User: The target is holo-[acyl-carrier-protein] synthase: MIIGVGIDVVDIARFGETLHRTPALLDRLFTEEERGLGIASLAARFATKEALAKALGAPVGLHWTDARVVTNDDGKPSLEIGGSVQARANDLGVDSFHVSMSHDAGVASAIVIAEG

The starting design is a 93-residue minibinder: SEERRIRRIKAALRRIKRRFAAARRRFARSGSSSRRIRIALRLIESVIEQVEELIEEFGEPGRNPEIILSLMEVLIAILEPVIAEAEELLAAQ

The predicted pose of the binder on its target:
């Protein structure tokens, strides 16, 4: 059963400018494992985390680093969650996620579907 | 073509919002504590809000209209069966 759906769209250049102006934001938004990625990949992961928050009902108190976007050898994205994100997923009865993310033509986009 | 697509999306959204409001009223009046109906109604509300945000972005300069339209069409397609299921569950109570 679908419990939540979230979509987000991020302008890659604007996202890069924001990180440049506020370098501490990198640490707030991304885990250590994610921070070494290129700006298009970071924008896609930010869009995915925004979409995830929407799929979980946009609650207060979600920590961005409690979710990590991981890719397998084929480049297929998935989510590893913990902390505040896991607690919210448990409250809603969510036990799995479907993730699609991409970047093209200067735009990163993502959809997250939460199921339980 | 884009003008036709946005008109269809807005019309579909209006219909879904009317059905959602009616379903929400029926659920409130039923006295039901059904978790399944509550989840469906919250999902519908969340997705409606996301479509409304995308409609605002569609009109903004520098946005990719094809991506925005496609995302709205996906969300509308998700909403249709969810609202139909909520209506069916309410009727079965």
């Amino acid at each position: 059963m679908i419990i939540g759906v979230g979509i987000d769209v991020v302008d890659i250049a604007r996202f890069g400018e924001t990180l440049h102006r506020t370098p501490a934001l990198l640490d707030r938004l991304f885990t250590e494992e994610e921070r070494g990625l290129g700006i298009a990949s970071l924008a896609a992961r930010f869009a995915t985390k925004e979409a995830l928050a929407k799929a979980l009902g946009a609650p207060v108190g979600l920590h961005w680093t409690d979710a990590r976007v991981v890719t397998n050898d084929d480049g297929k994205p998935s989510l590893e969650i913990g902390g505040s994100v896991q607690a919210r997923a448990n409250d809603l009865g969510v036990d799995s996620f479907h993730v699609s993310m991409s970047h093209d033509a200067g735009v990163a986009s993502a959809i997250v579907i939460a199921e339980g | 073509s884009e003008e036709r697509r946005i008109r269809r999306i807005k019309a579909a959204l209006r219909r879904i919002k009317r059905r959602f409001a009616a379903a929400r009223r029926r659920f409130a009046r039923s006295g039901s504590s059904s978790r399944r109906i509550r989840i469906a109604l919250r999902l519908i509300e969340s997705v409606i809000e996301q479509v409304e945000e995308l409609i605002e972005e569609f009109g903004e300069p520098g946005r990719n209209p094809e991506i925005i339209l496609s995302l709205m069409e996906v969300l509308i397609a998700i909403l249709e069966p969810v609202i139909a299921e909520a209506e069916e569950l309410l009727a079965a109570q």

Where does it sit?

Reply: Its second and third helices lie against a largely hydrophobic surface formed by target strands, including Met1 to Ile7 and Val107. Target Lys54 and Leu92 contribute from nearby helices. All structures and outcomes here are computed rather than measured, so experiments could show something different.

User: What does the binder swap p.Asn64His do?

Reply: Asn64 sits in a binder loop and only grazes target Ala105. The swap is predicted to stabilize the complex greatly, and this mutant becomes the template, the design that further swaps build on. His64 hydrogen-bonds to the backbone of target Ala105 and rests against Val107, probably because its ring offers both polar nitrogens and a flat packing face. Binder Gln50 also gains packing with target Gly6 and Ile7, while binder Ile67 leaves Val107.

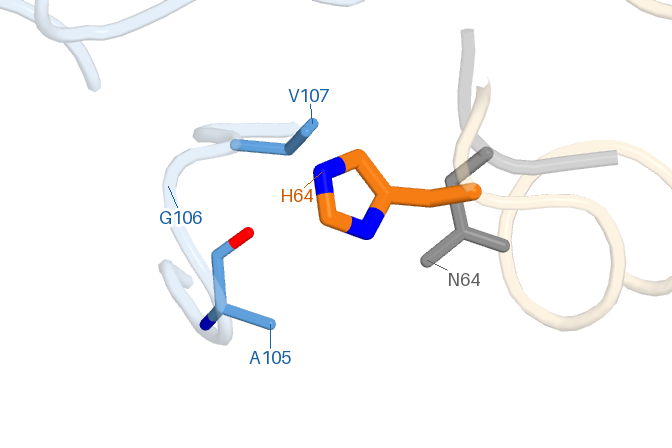
The p.Asn64His swap near target Ala105, Gly106 and Val107, with the old side chain gray, the new one orange and target residues blue. Dashes in these pictures mark polar contacts in a single prediction; the discussion ignores those that don't recur across predictions.

User: How about p.Arg35Tyr/p.Ile39Asn/p.Leu54Ile/p.Leu75Gly?

Reply: Arg35 hydrogen-bonds to the backbone of target Leu92, Ile39 covers target Met1 and Ile3, and both leucines touch target Ile7. Predicted binding is reduced. Ile54 keeps Ile7 and adds target Val9, but the other three new residues make no lasting contact. Those losses probably outweigh the gain.

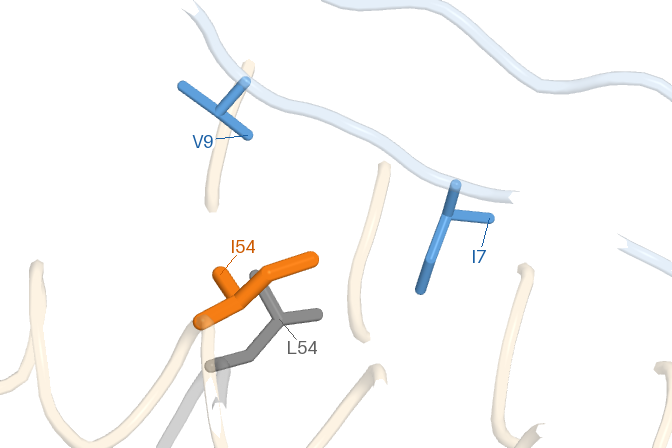
The p.Leu54Ile swap beside target Ile7 and Val9.

User: And p.Leu43Met/p.Glu53Lys/p.Leu75Ile/p.Ile78Val?

Reply: Leu43 lies on target Ile2, Gly4 and Val5, Glu53 brushes target Lys54, and Leu75 and Ile78 meet target Ile7 and Val5, respectively. The modelled interaction gets much weaker. Ile75 adds target Ile111, but Met43 loses Ile2, Val78 only skims the surface, Lys53 has no stable partner, and binder Arg35 loses its hydrogen bond. Looser packing and a positive charge near Lys54 may both contribute.

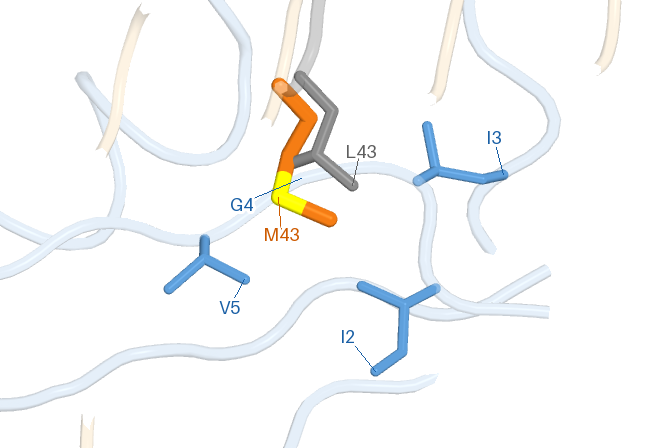
The p.Leu43Met swap with target Ile2 through Val5.

User: What happens with p.His64Asp?

Reply: His64 holds the target's Ala105 backbone and Val107. This mutant is far less likely to bind, by the model. Asp64 makes only glancing contact with either, although binder Ile67 returns to Val107. A short carboxylate presumably cannot replace the ring's packing or donate a hydrogen bond.

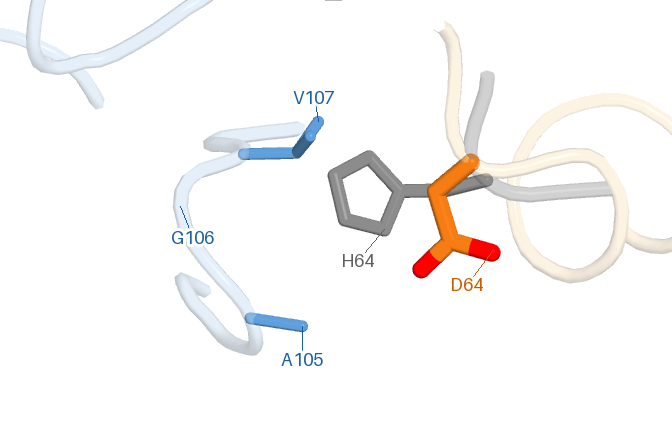
The p.His64Asp swap near target Ala105, Gly106 and Val107.

User: What about p.Ile39Val/p.Leu54Tyr/p.Glu57Asn/p.Ile78Asn?

Reply: Ile39 touches target Met1 and Ile3, Leu54 target Ile7, and Ile78 target Val5, while Glu57 has no regular partner. The combination is computed to be strongly unfavorable. Val39 keeps its contacts, Tyr54 adds a hydrogen bond to the Ile7 backbone, and binder His64 gains one to target Asp11. However, Asn78 loses Val5, and binder Gln50 loses some packing. Giving up hydrophobic cover may be costly, but no single swap can be blamed.

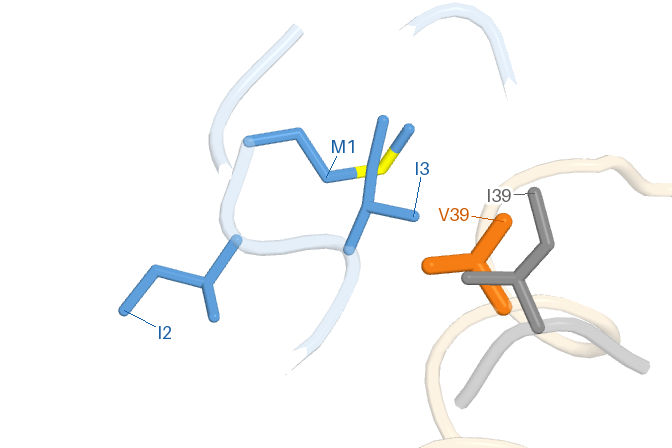
The p.Ile39Val swap with target Met1, Ile2 and Ile3.

User: How does p.Ile39Met/p.Arg42Phe/p.His64Thr/p.Leu75Ile fare?

Reply: Ile39 covers target Met1 and Ile3, His64 engages target Ala105 and Val107, and Leu75 meets target Ile7; Arg42 makes no lasting contact. Predicted binding is sharply reduced. Ile75 adds target Ile111, but Met39 loses Met1, and neither Phe42 nor Thr64 engages the target. Binder Arg35 and Ile78 lose contacts too. Removing histidine is a plausible contributor, given the aspartate result.

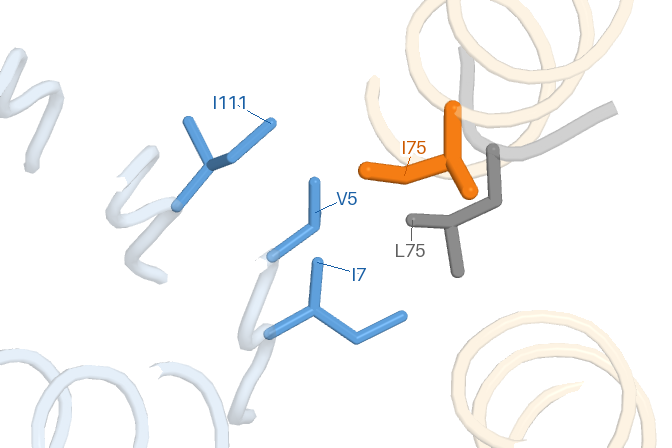
The p.Leu75Ile swap among target Val5, Ile7 and Ile111.

User: And p.Arg42Trp/p.Glu53Asp/p.Glu57Asp/p.Leu75Gln?

Reply: Leu75 rests on target Ile7, Glu53 grazes target Lys54, and the other two lack steady partners. These swaps are predicted to destabilize the complex greatly. The binder cannot be placed reliably, so new contacts are unknown. Putting polar glutamine against a hydrophobic patch is one possible cause.

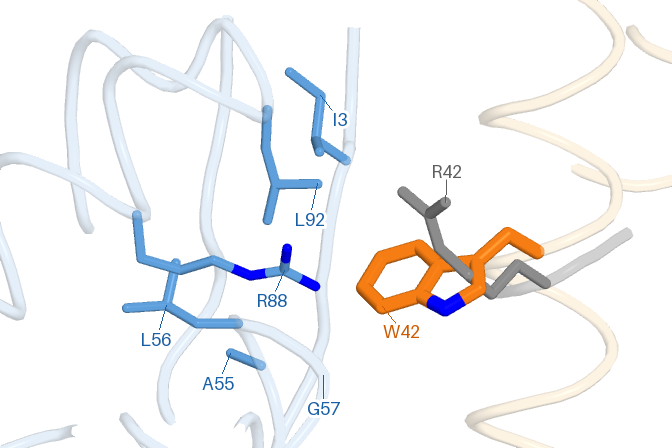
The p.Arg42Trp swap with target Ile3, Ala55, Leu56, Gly57, Arg88 and Leu92.

User: What does p.Leu43Val/p.Gly59Glu/p.Arg63Gln/p.Ile67Thr do?

Reply: Leu43 contacts target Ile2, Gly4 and Val5, and Ile67 touches target Ser109; Gly59 and Arg63 have no consistent contact. The modelled interaction gets stronger, and all four swaps join His64 in the template. Val43 sits on target Ile2 and Ile3, Thr67 meets target Val107, and binder His64 now hydrogen-bonds to target Asp11. Binder Gln50 loses some packing but keeps its hydrogen bonds, while Glu59 and Gln63 remain unengaged. The smaller branched side chains may fit the strands better, and removing Arg63, near target Arg14 in the starting design, may ease repulsion. The individual effects cannot be separated.

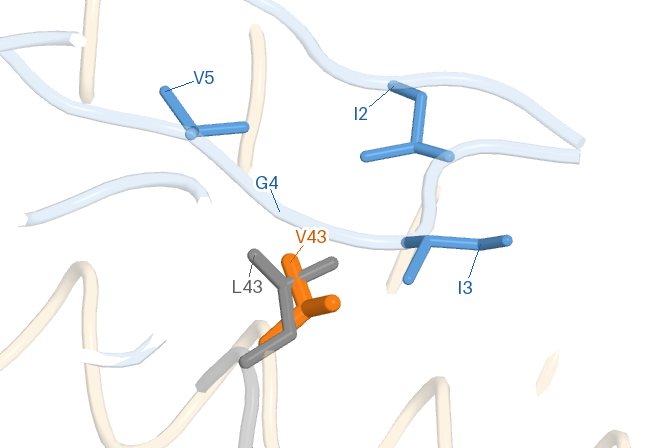
The p.Leu43Val swap with target Ile2 through Val5.

User: How about p.Arg35Ala/p.Ile39Leu/p.Gln50Met/p.Leu71Gln?

Reply: Gln50 hydrogen-bonds to the target backbone at Val5 and Ile7 and leans on Lys54. Arg35 bonds to target Leu92, Ile39 covers target Met1 and Ile3, and Leu71 touches target Ile111. By the model, this mutant is much less likely to bind. No dependable arrangement emerges, perhaps because the swaps remove hydrogen-bonding groups while making a hydrophobic contact polar.

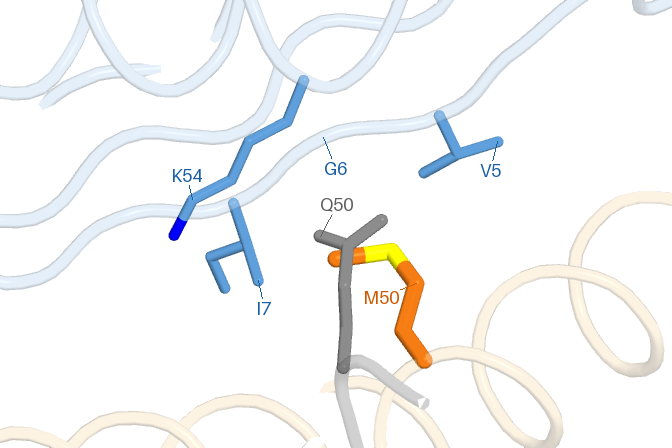
The p.Gln50Met swap near target Val5, Gly6, Ile7 and Lys54.

User: What about p.Leu54Gly?

Reply: Leu54, in the second helix, lies against target Ile7. Predicted binding is essentially unchanged, and the template keeps leucine. Gly54 loses the contact, but binder Leu71 now reaches Ile7 and binder His64 packs against target Asp11, which may compensate.

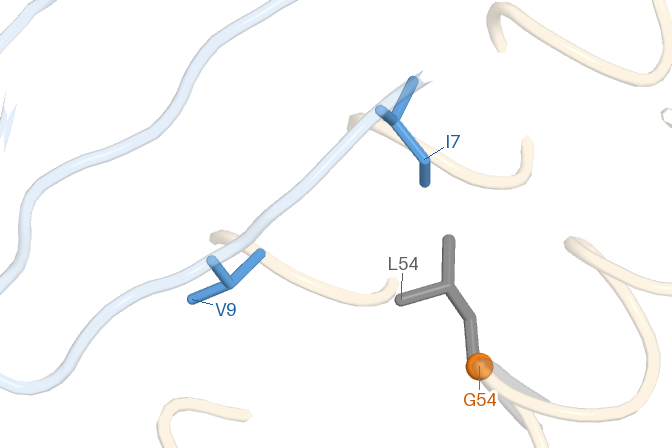
The p.Leu54Gly swap beside target Ile7 and Val9.

User: And p.Gln50Ser?

Reply: Gln50, in the same helix, bridges the target backbone at Val5 and Ile7 and touches Lys54. The swap is computed to be highly unfavorable. Ser50 holds no lasting contact. Its hydroxyl can form hydrogen bonds, but the side chain is probably too short to reach the strand.

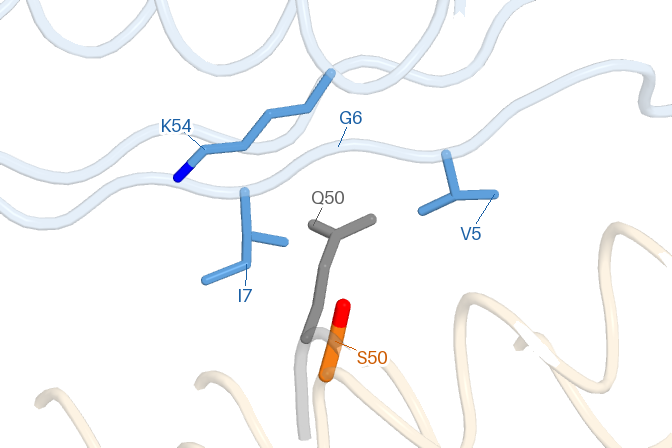
The p.Gln50Ser swap near target Val5, Gly6, Ile7 and Lys54.

User: What happens with p.Arg35Trp/p.Val43Phe/p.Gln50Ser/p.His64Val?

Reply: Arg35, Gln50 and His64 supply hydrogen bonds to the target, and Val43 rests on target Ile2 and Ile3. The modelled interaction becomes far weaker. There is no trustworthy placement from which to read contacts. Ser50 alone is already very damaging, so the part played by the others is unclear.

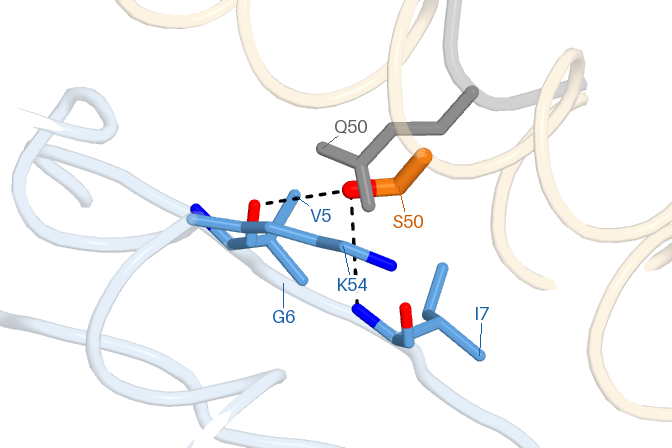
The p.Gln50Ser swap in this combination, with target Val5, Gly6, Ile7 and Lys54.

User: How does p.Gln50Ala fare?

Reply: The original amide bonds to the backbone of target Val5 and Ile7. Predicted binding is greatly reduced. Ala50 only brushes Ile7, although binder Ile78 gains target Ile113. Together with serine, this suggests that the position needs both reach and hydrogen bonding.

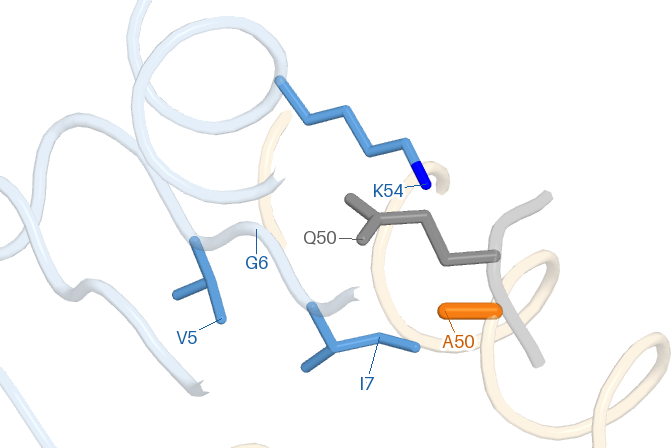
The p.Gln50Ala swap near target Val5, Gly6, Ile7 and Lys54.

User: What does p.Glu2Pro do?

Reply: Glu2, at the start of the binder's first helix, has no steady target partner. The swap is computed to be about neutral and is not kept. Pro2 makes no contact either, and proline is often tolerated in a helix's first turn.

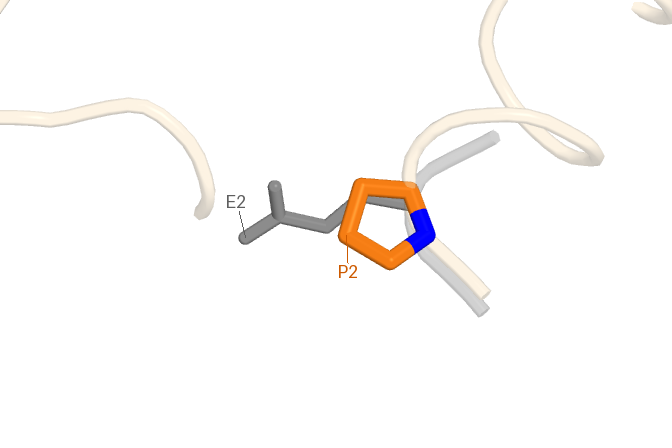
The p.Glu2Pro swap, with no target residue close enough to draw.

User: And p.Leu54His?

Reply: Leu54 touches target Ile7. The swap is predicted to destabilize the complex. His54 still meets Ile7, as binder Leu71 now does, but binder Leu71 and Val74 both lose target Ile111. Since glycine is tolerated here, the likely problem is a polar ring disturbing nearby packing, rather than the absence of leucine.

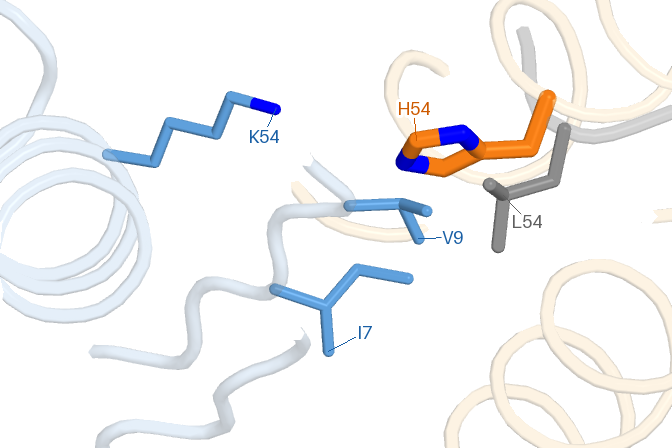
The p.Leu54His swap with target Ile7, Val9 and Lys54.

User: How about p.Lys10Glu/p.Arg36Lys/p.His64Tyr/p.Val74Thr?

Reply: Arg36 touches target Met1, His64 engages target Asp11 and Val107, and Val74 meets target Ile111; Lys10 has no regular partner. The modelled interaction stays about the same, so the template stands. Glu10 remains unengaged, while Lys36 and Thr74 preserve the old contacts. Tyr64 hydrogen-bonds to Asp11 and lies against target Gly106 and Val107, suggesting that another polar ring can do histidine's job.

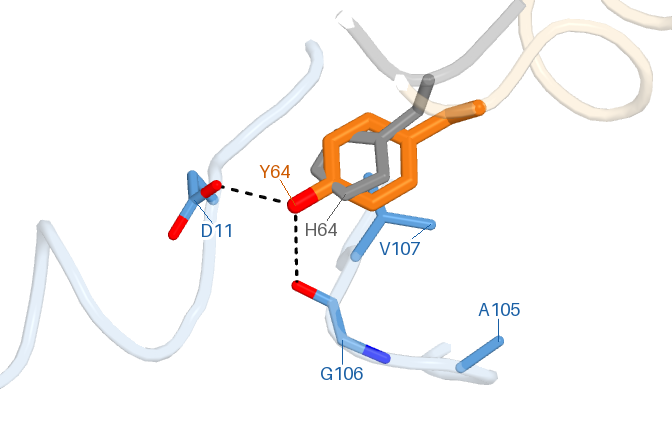
The p.His64Tyr swap near target Asp11, Ala105, Gly106 and Val107.

User: Which design comes out best overall?

Reply: The one carrying p.Leu43Val/p.Gly59Glu/p.Arg63Gln/p.Asn64His/p.Ile67Thr. Its predicted binding is greatly improved over the start, and its interface is modelled with confidence.

Its sequence is: SEERRIRRIKAALRRIKRRFAAARRRFARSGSSSRRIRIALRVIESVIEQVEELIEEFEEPGQHPETILSLMEVLIAILEPVIAEAEELLAAQ

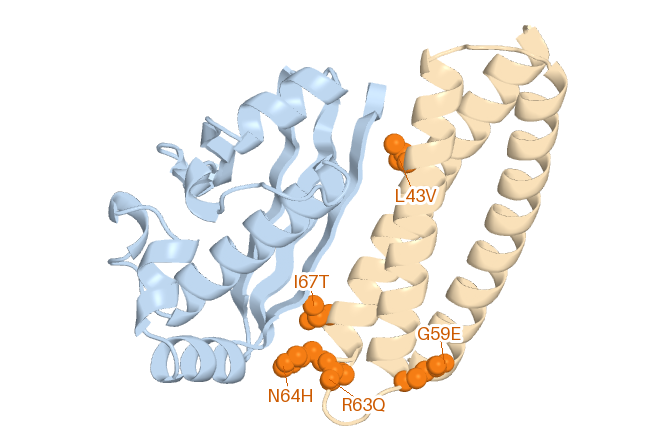
The whole final complex, with the target pale blue, the binder pale orange and side chains that differ from the start as orange spheres.

User: What does this target want from a binder?

Reply: The predictions favor hydrophobic cover over the target's strands, anchored by well-placed hydrogen bonds. The clearest evidence is for binder Gln50, whose long amide reaches the target backbone at Val5 and Ile7, and for a hydrogen-bonding ring at binder position 64, histidine or apparently tyrosine, beside target Asp11 and Val107.

Around these, binder Ile39, Val43, Val47, Leu75 and Ile78 cover the target strand from Met1 to Ile7. Binder Leu71 and Val74 meet target Ile111, binder Thr67 meets target Val107, and binder Arg35 bonds to the backbone of target Leu92. Support for these is less direct, coming from contacts and combined swaps.

The predictions argue against short side chains at binder positions 50 and 64, and against histidine at 54, although leucine there is dispensable. More tentatively, they disfavor polar or tiny replacements at binder positions 39, 71, 75 and 78, where aliphatic side chains suit the target's surface.